How can a binder grip a surface built largely from small, nonpolar side chains? This site, on the RNA polymerase sigma-70 region 4 domain-containing protein from Vogesella, combines a stretch rich in alanine, cysteine and proline with helices bearing leucine, valine and a few charges.

Target sequence: MSVAGDVLFDSVGQALRFAFLFKASVKGASVPGAVSIGSGRGLVGLDGAGEAGNIKRLIGDLPKVQAAALQARFSERVAACPCCMADAPAAEWLGCCVLLSGVAMGAASSCHEKLALDLTMRHFGDKRLTFEMLGGRYGCSADQVRKINNKVAGALRAVEHAAQAKISDWLIASGYIDHCQEVEAVC

The starting binder, a two-helix protein of 63 residues: MSHDEFFEEWDSSLEEALKEAMEYFKETNGSDSESVKKFENFFRDIKELFRDRVEEMKRRSES

Folding the sequences together gives this model.
Amino acid sequence: MSVAGDVLFDSVGQALRFAFLFKASVKGASVPGAVSIGSGRGLVGLDGAGEAGNIKRLIGDLPKVQAAALQARFSERVAACPCCMADAPAAEWLGCCVLLSGVAMGAASSCHEKLALDLTMRHFGDKRLTFEMLGGRYGCSADQVRKINNKVAGALRAVEHAAQAKISDWLIASGYIDHCQEVEAVC
Amino acid sequence: MSHDEFFEEWDSSLEEALKEAMEYFKETNGSDSESVKKFENFFRDIKELFRDRVEEMKRRSES
């Protein structure tokens, strides 16, 4: 049995992070090392741009909420002005969180839309939004926020899981990742 | 990239992303006037909150 060491990525998560974080800005600049594509083995330069585009096209075929969940999980969360280092939420990331707050509101019917957005942003990485802070902001206890968050996070994880499963199937079929080697032999 | 180009790009990207979110909300919650108005107000609040923050950062970078 051959060793499966020639695939482009080790996991669906690695492939998704590559697709959202790949920067083609070094094309034509002849900066070989600067185009390093995370842990995507063997991808450099313009070849990486083609593979990132292929993965993004697959993501575009997903239901909107599932595509948004992948982007919220794997894209840059913060955008910083290069001249002053001031930062703000990355606009595309924030837009995904706004869209996904609709899932949060559906999961927690008593959840105000602004709290749903804050909990969605927290779920996808903004951990500065503590339950204590949000309780103070919306006039409820941290424990009440935590209970709402349990429902919100559960629903968001379900969306993320469904999205990653679909992308994993497509990546395996396309040869970008290896499904479990000799899976039948492990049974 | 210049400070102005950064914030113009940021604003444009946010506007585009919020259009997508509104389309999703209409598809899932219906296009009745009360639901749409609720989400339009929500999106306006988000745009105002972050637009003010972006404008403040722009002013600081010019000093």

All structures and binding effects here are computed and would need experimental confirmation. Residues belong to the binder unless marked as the target's.

## Mutant 1

Problem: Which way does predicted binding move with F6W and L14F, both in helix 1?

Solution: Upward, so both are kept. Position 6 still covers target A79, A80, C81 and P82, and position 14 still meets target L94. Larger aromatic surfaces may fill these patches better, though their contributions cannot be separated.

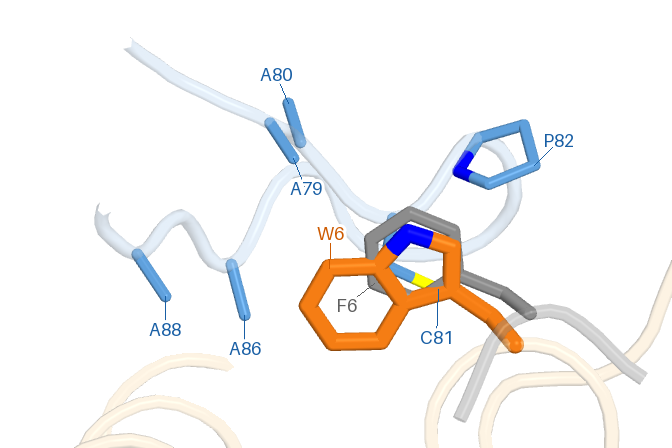
F6W beside target A79 to P82, with the old side chain gray, the new one orange and target residues blue. In every panel, a dashed line is a polar contact in that particular model; the text follows the consensus of the predictions, so the two can differ.

## Mutant 2

Problem: Do A17M in helix 1 and F50Y in helix 2 loosen the predicted hold?

Solution: No, it becomes firmer, and both carry forward. Alanine reaches only target G95, whereas methionine adds target E92 and C96. Y50 retains target P89 and L94 but loses M121. Methionine's reach is a plausible, unproven explanation.

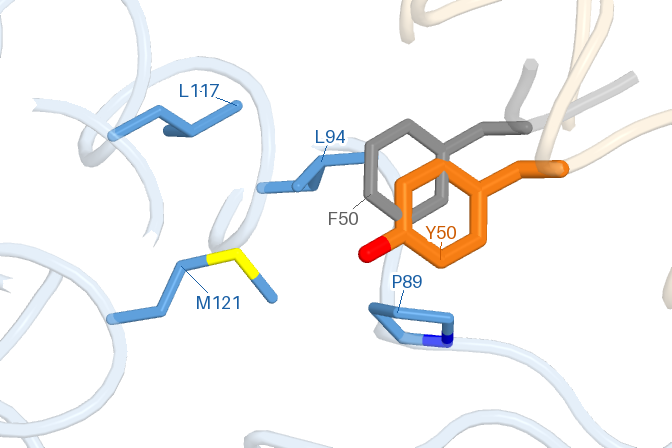
F50Y with target P89, L94, L117 and M121.

## Mutant 3

Problem: Is W6T with F42K harmful or helpful?

Solution: Very harmful, by prediction. T6 abandons the target's A79 to P82 patch. In helix 2, K42 forms a salt bridge with target E113 but gives up target K114 and L117, and the binder shifts. One charge pair seemingly cannot replace two aromatic side chains.

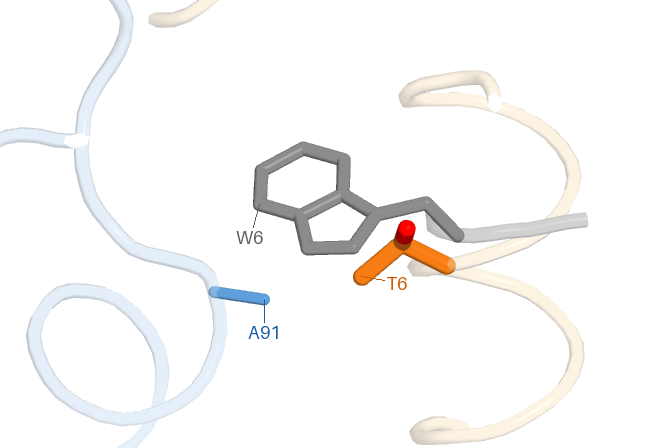
W6T near target A91, with the old binder laid onto the new pose.

## Mutant 4

Problem: Is the H3F mutant expected to bind worse?

Solution: No, about equally, so H3 stays. Near the start of helix 1, phenylalanine keeps target C81 and exchanges target C84 for A86, apparently an even trade.

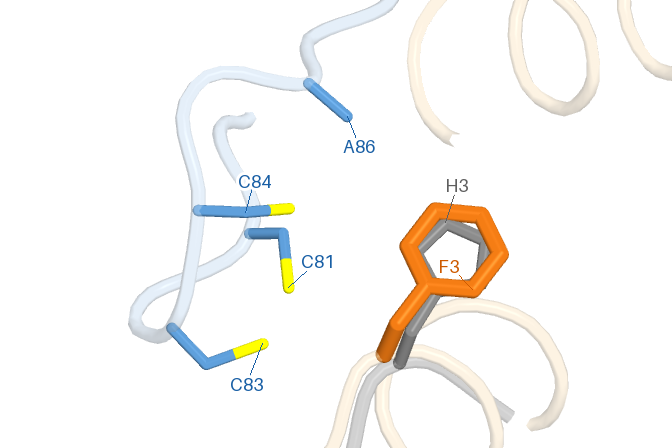
H3F with target C81, C83, C84 and A86.

## Mutant 5

Problem: Where do S13T and F39K take predicted binding?

Solution: Upward, and both join the best design so far. S13 only grazes target A91, while T13, with its extra methyl, rests against target A91 and E92. F39 in helix 2 has no lasting partner, but K39 forms a salt bridge with target E113. Either gain could matter.

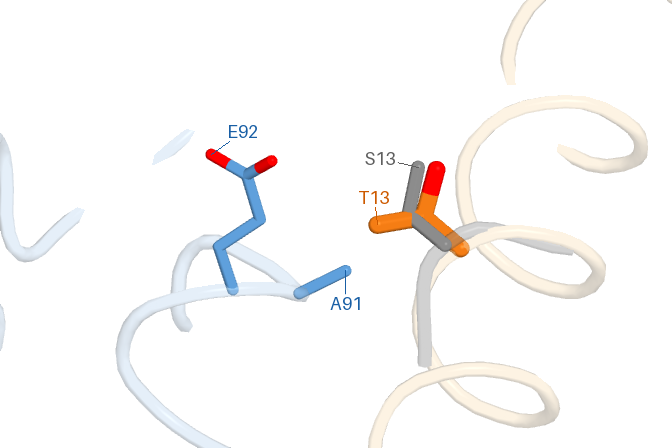
S13T with target A91 and E92.

## Mutant 6

Problem: Does Y24F, late in helix 1, weaken the modelled hold?

Solution: No, the hold is essentially unaffected, and Y24 stays. Both rings lie against target K64 and L99, with phenylalanine adding target V65. The hydroxyl appears dispensable.

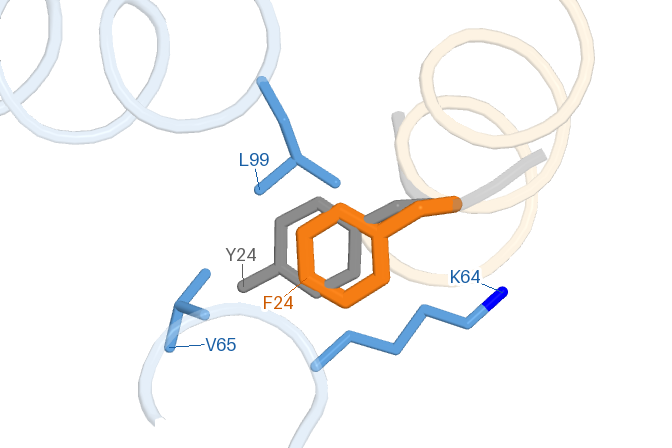
Y24F with target K64, V65 and L99.

## Mutant 7

Problem: Do E23D and E27Y help or harm predicted binding?

Solution: Neither, apparently, and they are dropped. Both helix 1 glutamates merely brush target K64, and their replacements make no persistent contact, suggesting that these positions are peripheral.

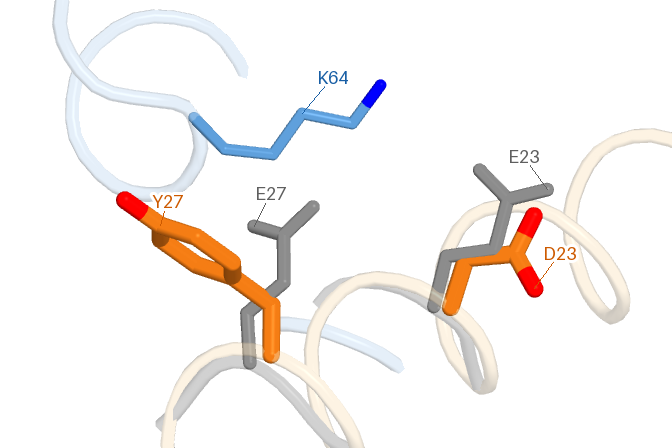
E27Y and E23D near target K64.

## Mutant 8

Problem: Is the A21E mutant predicted to bind less well?

Solution: No, about equally, so it is set aside. Glutamate keeps alanine's contact with target L99 and adds a hydrogen bond to that residue's backbone. The cost of stripping water from a carboxylate may cancel the benefit.

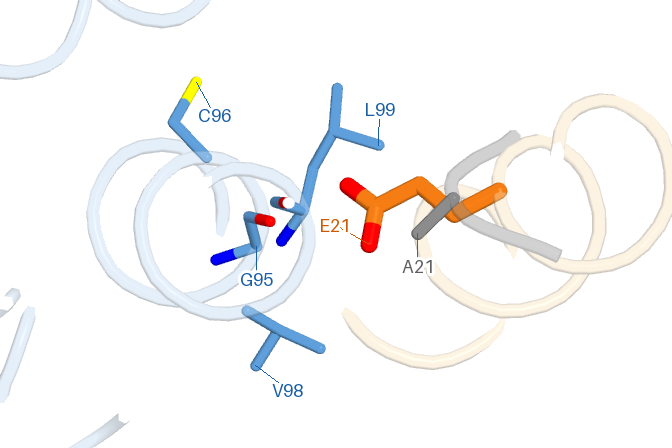
A21E with target G95, C96, V98 and L99.

## Mutant 9

Problem: In which direction do A21Y and Y50E move computed binding?

Solution: It stays roughly flat, and neither is kept. Y21 meets target L99 as alanine does, while E50 retains target P89 but loses L94 and M121. New contacts elsewhere, including a hydrogen bond from W6 to the target's A80 backbone, may compensate.

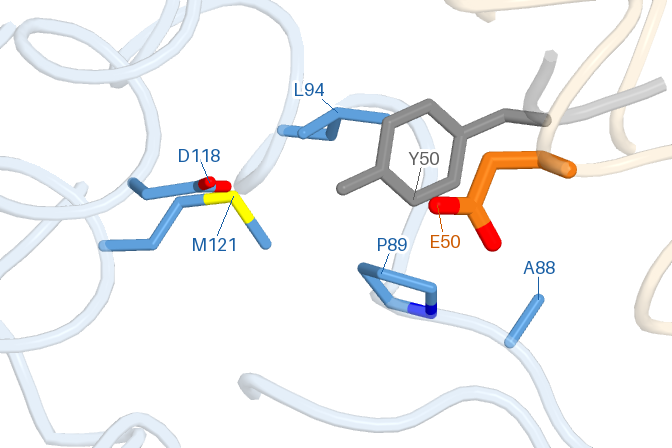
Y50E with target P89, L94, D118 and M121.

## Mutant 10

Problem: Do Y24F and F42Y reduce the predicted grip?

Solution: No, it is much the same, and neither is adopted. F24 again adds target V65. Y42 keeps target E113 and K114, gaining a hydrogen bond to the E113 backbone but losing target L117. Either ring seems acceptable here.

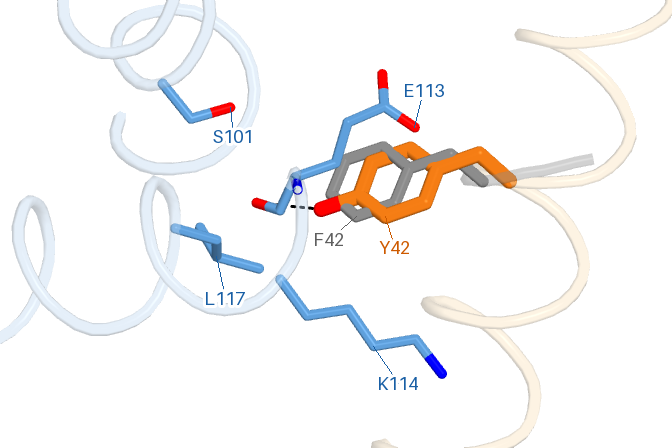
F42Y with target E113, K114 and L117.

## Mutant 11

Problem: Is pairing A21F with Y50L harmful or helpful?

Solution: Severely harmful to predicted binding. F21 still touches target L99, and L50 keeps target P89 and L94 while losing M121. Elsewhere, L18 loses target V98 and Y24 loses target L99. Since the seemingly harsher A21Y and Y50E pair is tolerated, the contacts do not explain so large a drop.

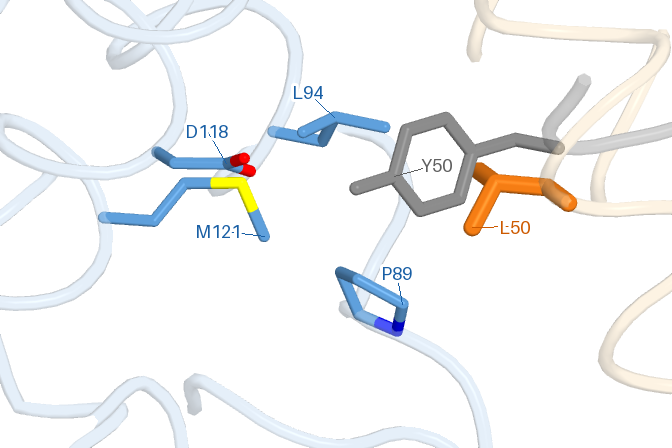
Y50L with target P89, L94, D118 and M121.

## Mutant 12

Problem: Should we expect worse binding with E20D and Y24F?

Solution: No, the prediction is about level, and both are discarded. E20 has no stable contact and D20 only skims target K64, while F24 adds target V65 just as it does alone.

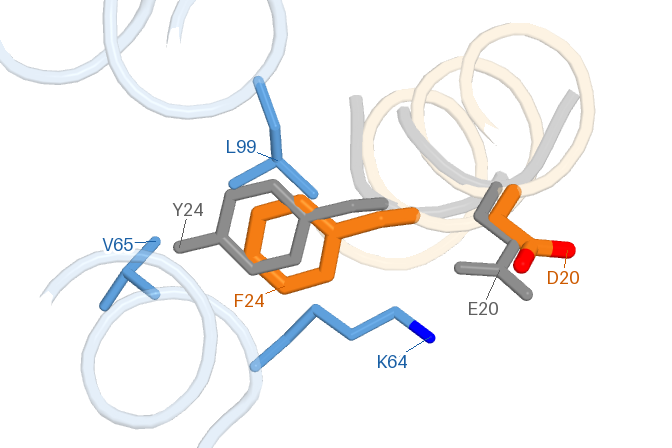
Y24F and E20D with target K64, V65 and L99.

## Mutant 13

Problem: Which way does modelled binding go with W10L and K39N?

Solution: Sharply downward. W10 in helix 1 rests on target A91 and donates a hydrogen bond to the target's P89 backbone. Leucine has no side-chain donor and makes only glancing contacts. Neutral N39 loses the salt bridge to target E113. Both losses may contribute.

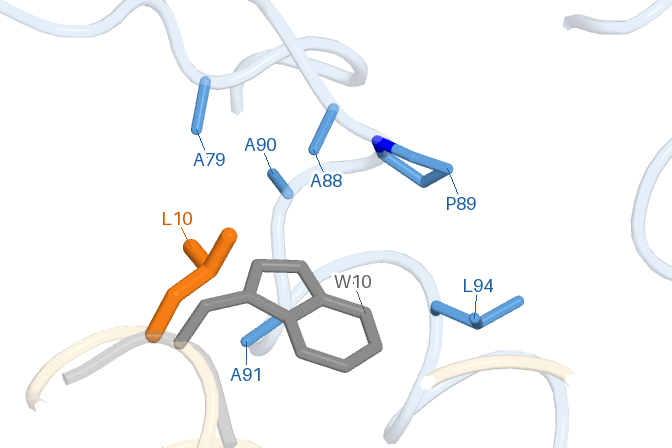
W10L with target A79, A88, P89 and A91.

## Mutant 14

Problem: Does A21V loosen the predicted hold?

Solution: No, it tightens, and V21 enters the best design so far. Valine meets target L99 as alanine does, perhaps more snugly. Farther away, W6 gains target A86 and D87 and a hydrogen bond to the target's A80 backbone, so subtle reseating may also help.

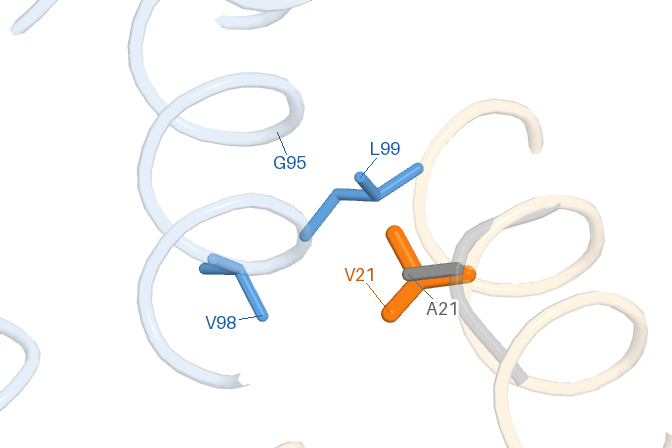
A21V with target G95, V98 and L99.

## Mutant 15

Problem: Are F14Y and M57N together helpful or harmful?

Solution: Harmful, according to the prediction. F14 touches target A91, L94, G95 and V98, of which Y14 keeps only L94. Late in helix 2, N57 retains target A86 but loses D87. Added polarity may disturb packing at either position.

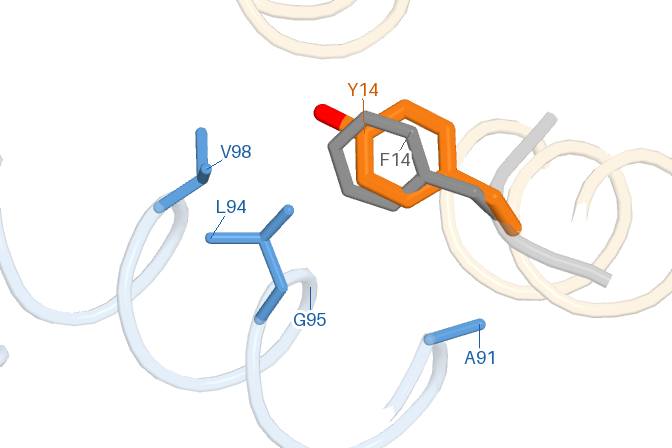
F14Y with target A91, L94, G95 and V98.

## Mutant 16

Problem: Is the mutant with Y24F and F42V expected to bind worse?

Solution: Yes, far worse. F24 preserves tyrosine's contacts, but V42 keeps only target E113, losing K114 and L117. Because Y24F alone is neutral in an earlier design, valine's short reach at position 42 is the likely cause.

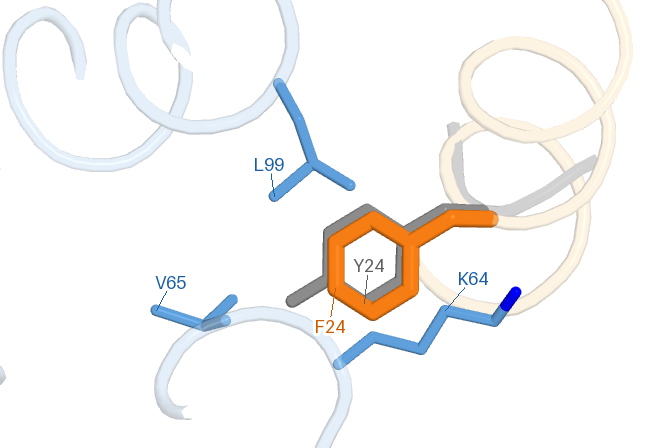
Y24F beside target K64, V65 and L99.

## What this target wants

Mutant 14 is the best overall, with far better predicted binding than the start. It carries F6W, S13T, L14F, A17M, A21V, F39K and F50Y.

Final sequence: MSHDEWFEEWDSTFEEMLKEVMEYFKETNGSDSESVKKKENFFRDIKELYRDRVEEMKRRSES

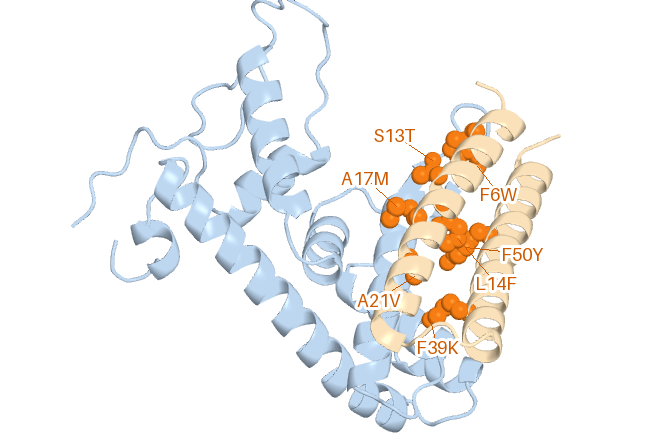
The final complex, with the target pale blue, the binder pale orange and side chains that differ from the start as orange spheres.

The predictions favor an aromatic face on helix 1: W6 over target A79 to P82, W10 bonding to the target's P89 backbone, and F14 against target A91, L94, G95 and V98. T13 and M17 extend this face to target E92. At position 21, compact, nonpolar valine suits target L99 and is the only improvement shown by a single mutation.

On helix 2, they favor lysine at 39 beside target E113 and an aromatic ring at 42 across target E113 and K114, while D45 pairs with target K114. Y50 covers target P89 and L94, though the requirements there remain unclear.

Positions 3, 20, 23, 24 and 27 tolerate the mutations tried. The predictions argue against shrinking the aromatics at 6, 10 and 42, removing the charge at 39, adding polarity at 14 and 57, or combining F21 with L50, although each warning rests on paired mutations.